Shaping a minibinder against Immunity protein 22

A lone arginine sits beside two glutamates on a face of Chryseobacterium Immunity protein 22 that is rich in acidic and aromatic side chains. This protein is our target, and the binder is a 94-residue minibinder that meets it mainly through one helix. All structures and binding outcomes here are predictions, with no experiment behind them.

Target sequence: MDNYICYVKYDKEDAEVIEMLSNVFNYKKEQIGNLFDQKDFEITFENRILDEISEFCTELNVYIPNNEITAIYPNNFLFGYQVSKYLNQQVLVSVSFENNDPYQYILIENDLFFIVDEVIDDNSDDKYGITVQKNTKIKISYNDAINFSS

Starting binder: MKVYYYSKGKKYTAEVDPSKPSAVGEAKAIIIPVDDELALVITPEGDVVISLSGDEELELTAREVRKLKEAAWFELAIEIVELAKKYFSEEALQ

Structure prediction before any mutation:
Amino acid sequence: MDNYICYVKYDKEDAEVIEMLSNVFNYKKEQIGNLFDQKDFEITFENRILDEISEFCTELNVYIPNNEITAIYPNNFLFGYQVSKYLNQQVLVSVSFENNDPYQYILIENDLFFIVDEVIDDNSDDKYGITVQKNTKIKISYNDAINFSS
Amino acid sequence: MKVYYYSKGKKYTAEVDPSKPSAVGEAKAIIIPVDDELALVITPEGDVVISLSGDEELELTAREVRKLKEAAWFELAIEIVELAKKYFSEEALQ
């Protein structure tokens, strides 16, 4: 796994993302940096606001080519759970293609986990962010979240 | 290969080695070749998938690009883009 992707409700400055990733991966802060600084970091991230209208508007995408670092978290759910705990907020991660509803995400809310469906809005061709349907949450276990994760 | 992309309303070009995993372009672009004809271009303003056959850009919605980026190792992204490329080629032959 070369990258981790999750979506958060409340954006954070790059400095806070660097602190979080240093803690989550137990790695030196000076080797963690923004992808668009175009410097040679061992852990590189995107911290991007996708739009101004969606519920989960911030994408955290983390690129880690070193397999020893990524061995700790074999999927997006395990990474996203650490992000949720550290940043103290709700996080979405995608469901794997094999479990294969392209509109579903795993919602991490404290220590609770849910399958949720994305709201599809035909009115916005450039809507990048995610809004979840409020009436379709299905509570799942930690082990289910591991098995359903991308 | 030659990659064309837009950033802030300006058109840019880059010469990219498709055997390399990625390249850097002007306007802070990160270019990920999918094959000899397609690339994913990641910019601070957004991501696009670009057809390099020269005549038309692949027209994916922002959501479709997000879904492609979510695919592990771009395997799903490659399959979706290959299907879109096939459809686009058939239309060009008509």

Each step applies mutations to the working design, the best binder so far, and is judged against it.

1. Do D47M, K69R and L76F reduce predicted affinity? No, they raise it greatly, and all three carry forward. On a binder strand, Met47 gives up aspartate's salt bridge to target Arg48 but removes a negative charge near target Glu46 and Glu59. On the helix, Arg69 bridges only Glu59, where lysine reached both glutamates. Binder position 76 has no steady contact before or after. No single mutation can take the credit.

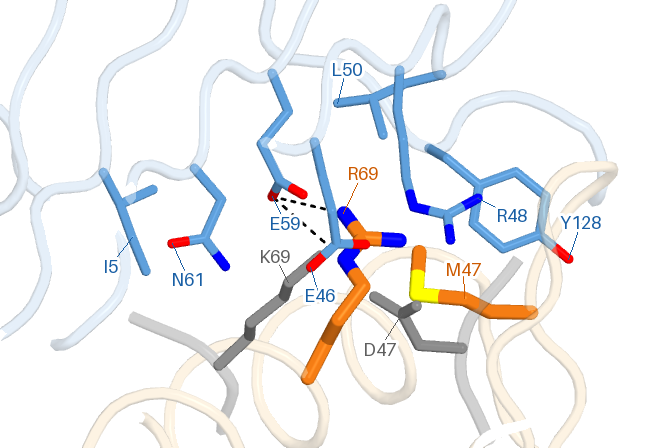
K69R and D47M near target Glu46, Arg48 and Glu59, with old side chains gray, new ones orange and target residues blue. The close-ups each come from a single predicted structure, whose polar contacts are dashed; the discussion ignores those that don't recur across predictions.

2. Would M47D and L52S be worth keeping? No, predicted binding declines sharply, and the variant cannot be placed reliably on the target. Binder Met47 only grazes target Arg48, and loop residue Leu52 has no lasting partner there, so these contacts do not explain the drop.

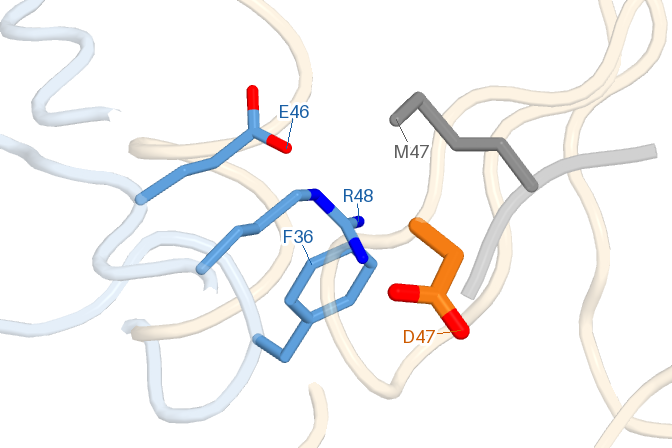
M47D overlaid on the earlier pose, near target Phe36, Glu46 and Arg48.

3. Would V81L and A84S be a gain or a loss for binding? A large predicted loss. On the binder helix, Val81 rests against target Tyr63 and Ala84 against target Leu35. Neither the longer leucine nor the polar serine holds its contact, though it is unclear whether that accounts for so large a change.

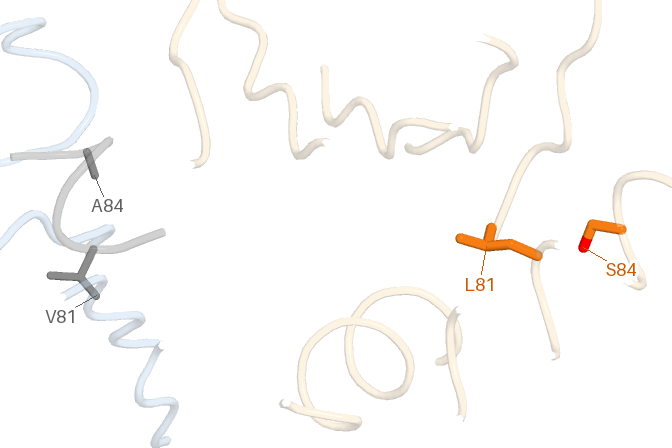
V81L and A84S, with the old binder overlaid on the new pose.

4. What is the impact of R66E and F88M? Strongly negative in the prediction, with no dependable binding position. In the working design's helix, Arg66 forms a salt bridge with target Glu118 and a hydrogen bond to the backbone of target Tyr128, while Phe88 leans on target Phe36. Reversing the charge beside Glu118 plausibly hurts, but losing the aromatic ring may contribute.

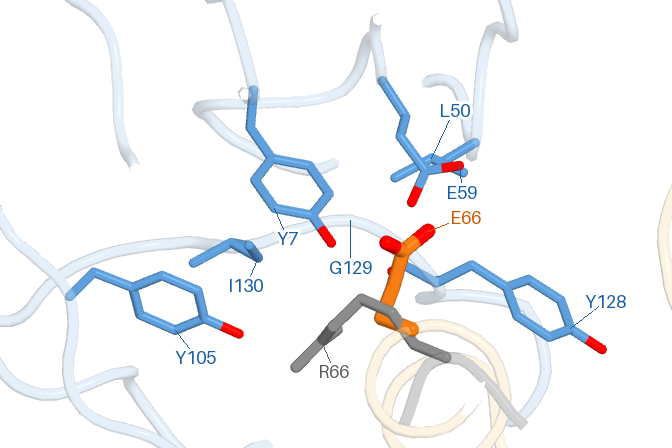
R66E overlaid on the earlier pose, near target Tyr7, Tyr128 and Ile130.

5. Do E70A, I78T and K85N strengthen or weaken the complex? They are predicted to weaken it. All lie on the binder helix. Ala70 loses the hydrogen bond to target Tyr7, and Asn85 trades a salt bridge with target Asp40 for a hydrogen bond to its backbone. Thr78 leaves target Asp2 and bonds to target Tyr63, apparently too little compensation.

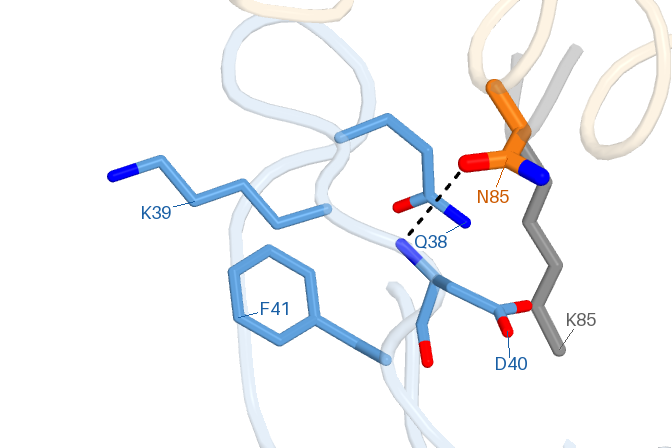
K85N beside target Gln38, Asp40 and Phe41.

6. What should we expect from P44I, R63Q and V81F? Much weaker predicted binding, with no trustworthy pose. In the working design, loop residue Pro44 touches target Phe36, helix residue Arg63 lies against target Tyr103 and Ile120, and Val81 meets target Tyr63. Three patches change at once, so the cause stays open.

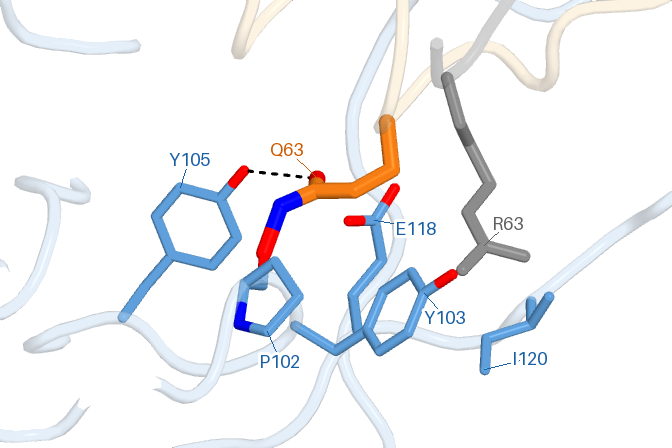
R63Q near target Tyr103, Glu118 and Ile120.

7. Do R66M and V81L reduce affinity? Yes, predicted affinity falls steeply, and the binder's placement becomes uncertain. Methionine keeps much of binder Arg66's length but cannot pair with target Glu118, suggesting that reach alone is insufficient. However, V81L, beside target Tyr63, also features in step 3's loss and could share the blame.

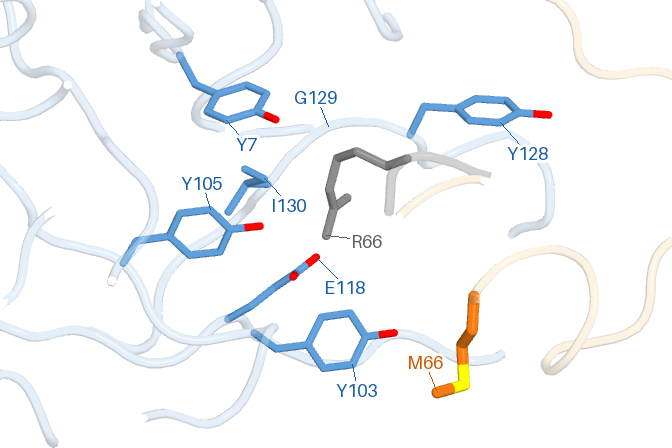
R66M overlaid on the earlier pose, near target Tyr105, Glu118 and Tyr128.

8. If R69K and F74R were adopted, would they be worth keeping? Yes, predicted binding improves, and both join the working design. Binder Lys69 again bridges target Glu46 as well as Glu59, despite the nearby positive charge of target Arg48. Further along the helix, Phe74 only brushes target Asn3, whereas Arg74 lies against target Phe97. Arginine often suits aromatic rings, so either mutation could help.

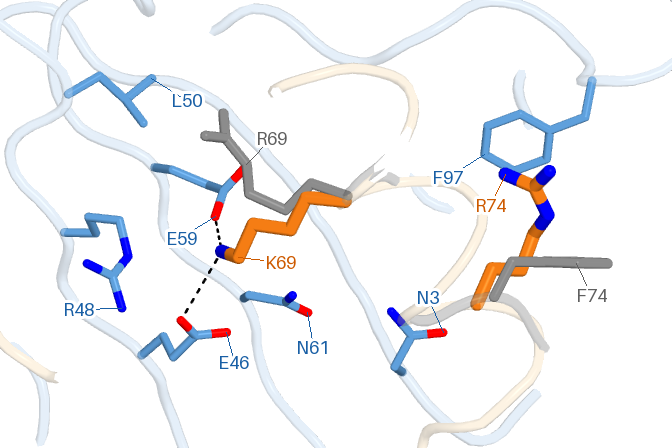
R69K and F74R with target Glu46, Arg48, Glu59 and Phe97.

9. Are M47D and W73L a gain or a loss? A predicted gain, and both stay. Binder Asp47 recovers its salbridge partner, target Arg48, although the two glutamates remain close. On the helix, Leu73 gives up tryptophan's hydrogen bonds to target Glu46 and Tyr63, keeps the packing against Asn61 and Tyr63, and adds target Ile5. Since M47D is tolerated here, step 2's loss may reflect L52S or the different surrounding residues.

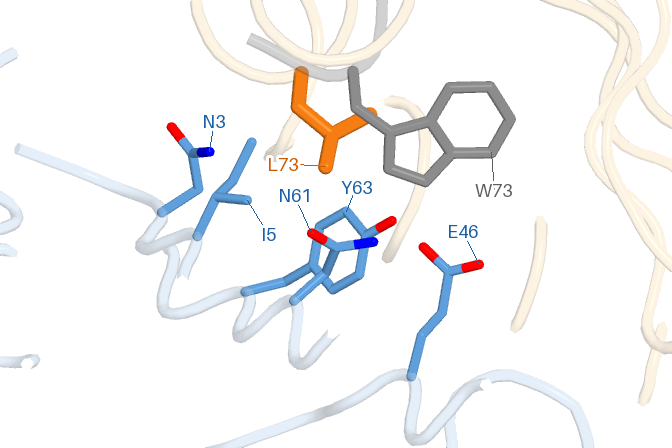
W73L among target Ile5, Glu46, Asn61 and Tyr63.

10. How do P21I and P44Q affect binding? Positively, by prediction, and both loop mutations carry forward. Binder Gln44 touches target Phe36 as proline does, while position 21 has no steady contact either way. Elsewhere, binder Tyr6, Asp47 and Thr61 gain contacts with target Pro102, Tyr128 and Asp125, respectively. Removing rigid prolines may let the binder settle more closely.

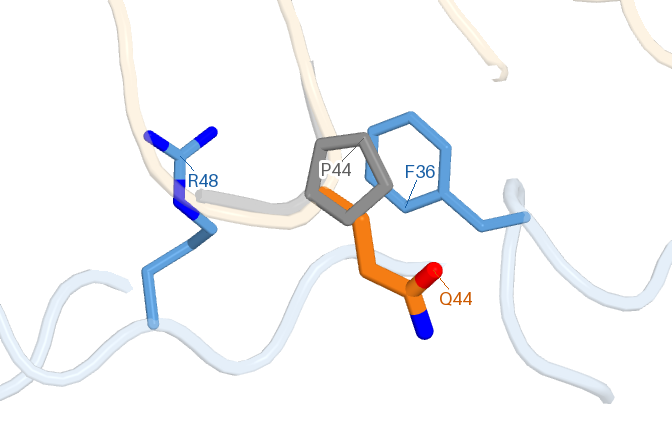
P44Q beside target Phe36 and Arg48.

11. Do R63E and K67R strengthen or weaken the complex? They weaken the modelled complex greatly, leaving no reliable arrangement. Binder Arg63 by now forms salt bridges with target Glu118 and Asp125, both of which would probably repel a glutamate. One helical turn away, Lys67 bonds to target Ser94 and the backbone of target Pro102, a fit that bulkier arginine might disturb.

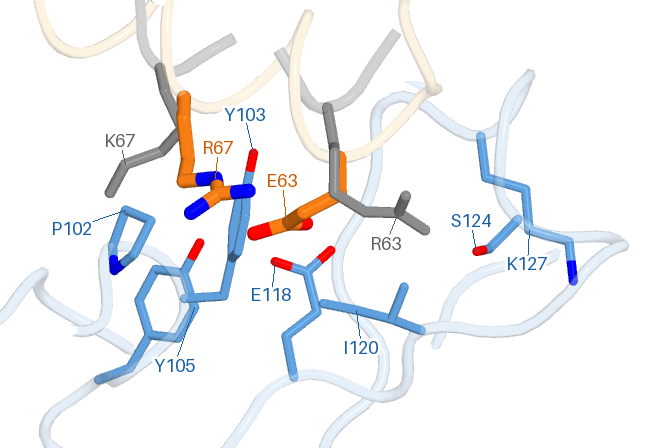
R63E and K67R overlaid on the earlier pose, near target Pro102, Glu118 and Ser124.

12. What, if anything, would K11R and R66L do to binding? They are expected to weaken it severely, and no convincing pose emerges. K11R conserves charge at a binder strand position without steady target contact. The likelier culprit is R66L, since leucine cannot reproduce arginine's salt bridge to target Glu118 or its hydrogen bonds to target Tyr105 and the Tyr128 and Gly129 backbone.

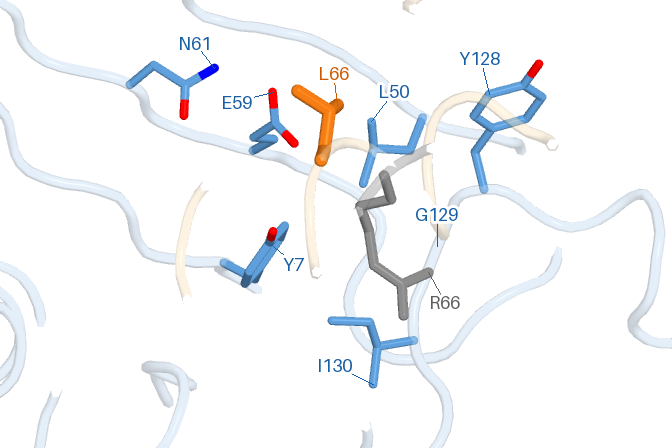
R66L overlaid on the earlier pose, near target Tyr128, Gly129 and Ile130.

13. Do T43L and K67M reduce affinity? No, predicted affinity stays about level, and the working design is unchanged. Binder Met67 loses lysine's hydrogen bonds but still touches target Pro102. On a binder strand, Leu43 makes a backbone hydrogen bond with target Arg48, which threonine only skims. Gains and losses may cancel.

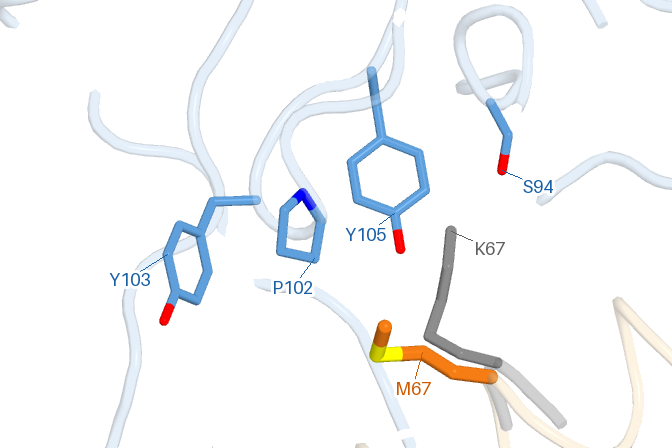
K67M near target Ser94, Pro102 and Tyr103.

14. Would R63Y and R66Q be worth adopting? No, computed binding declines heavily, with no secure placement on the target. Tyrosine and glutamine can form hydrogen bonds, but neither is positively charged. Losing the binder's salt bridges to target Glu118 and Asp125 is a likely reason.

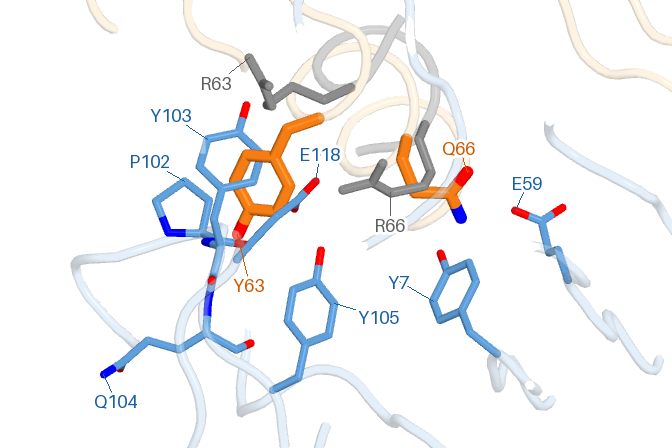
R63Y and R66Q overlaid on the earlier pose, near target Tyr103, Tyr105 and Glu118.

15. Would V81D and A84G be a gain or a loss? Neither, as predicted binding barely moves, and they are not kept. Binder Asp81 leaves target Pro65, stays against Tyr63 and adds hydrogen bonds to target Gln38 and Thr44. These may offset Gly84's looser contact with target Leu35, and they suggest that position 81 need not be hydrophobic.

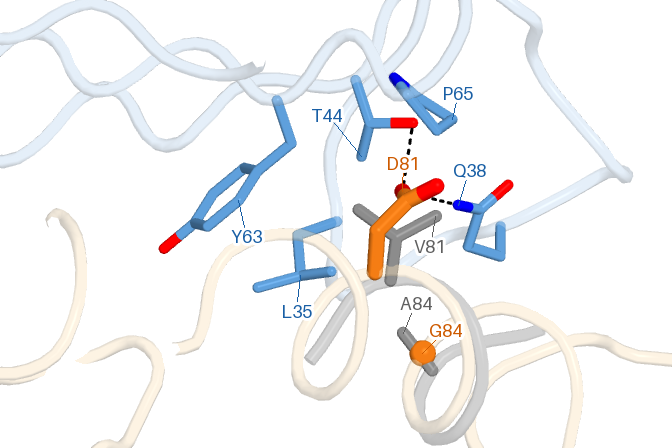
V81D and A84G with target Leu35, Gln38, Thr44 and Tyr63.

16. How would you describe the impact of E45Q, T61I and L73R? Strongly negative in the prediction, and the binder shifts position. Its Arg73 pairs with target Glu46 but sits near positive Arg48 and abandons leucine's packing against target Ile5, Asn61 and Tyr63. In the binder loops, Ile61 loses threonine's contact with target Asp125, and Gln45 loses a faint one with Arg48. One new salt bridge apparently cannot repay all this.

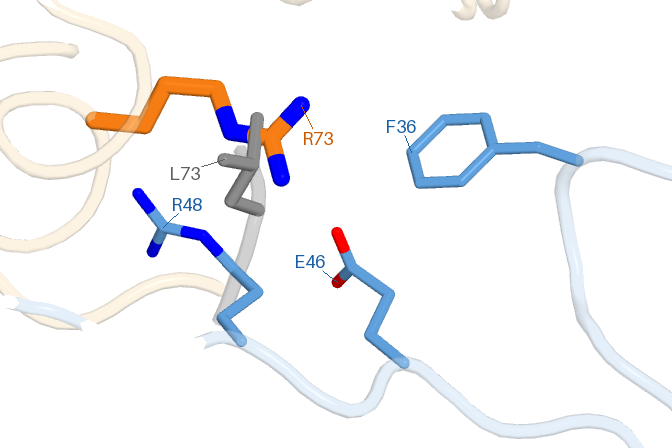
L73R near target Phe36, Glu46 and Arg48, with the old binder overlaid on the new pose.

The best design overall comes from step 10, with a confidently modelled interface and far better predicted binding than the start. It carries P21I, P44Q, W73L, F74R and L76F, while positions 47 and 69 have returned to their original residues.

Final binder: MKVYYYSKGKKYTAEVDPSKISAVGEAKAIIIPVDDELALVITQEGDVVISLSGDEELELTAREVRKLKEAALREFAIEIVELAKKYFSEEALQ

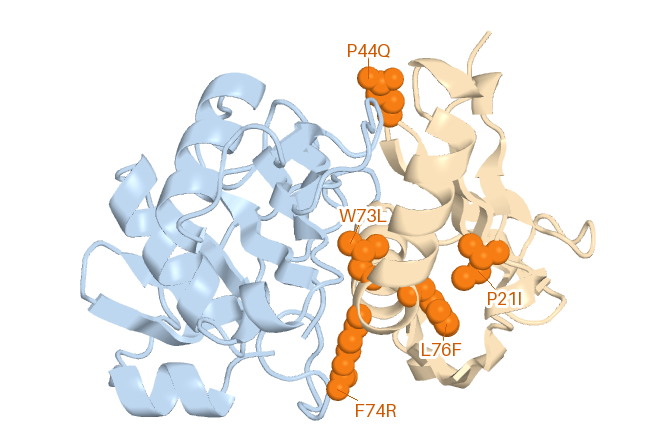
The final complex, with the target pale blue, the binder pale orange and side chains that differ from the start as orange spheres.

So what does this target want? Above all, the predictions favor arginines at binder positions 63 and 66, supplying charge and hydrogen bonds to the target loop from Glu118 to Ile130. Every variant replacing either fares far worse, although none changes just one residue. The favored design also answers the target's mixed charge cluster, with binder Lys69 facing Glu46 and Glu59 and binder Asp47 facing Arg48.

Along the rest of the helix, the predictions favor a hydrogen bond partner for target Tyr7 at position 70, a nonpolar side chain such as leucine at 73, arginine at 74 against target Phe97, and lysine at 85 for target Asp40. Binder Gln44 and Phe88 cover target Phe36. Positions 67, 81 and 84 tolerate some replacements, but seemingly conservative ones appear in large losses. The changes to avoid are neutral or acidic residues at 63 and 66, and trading the packing at 73 for a positive charge beside target Arg48.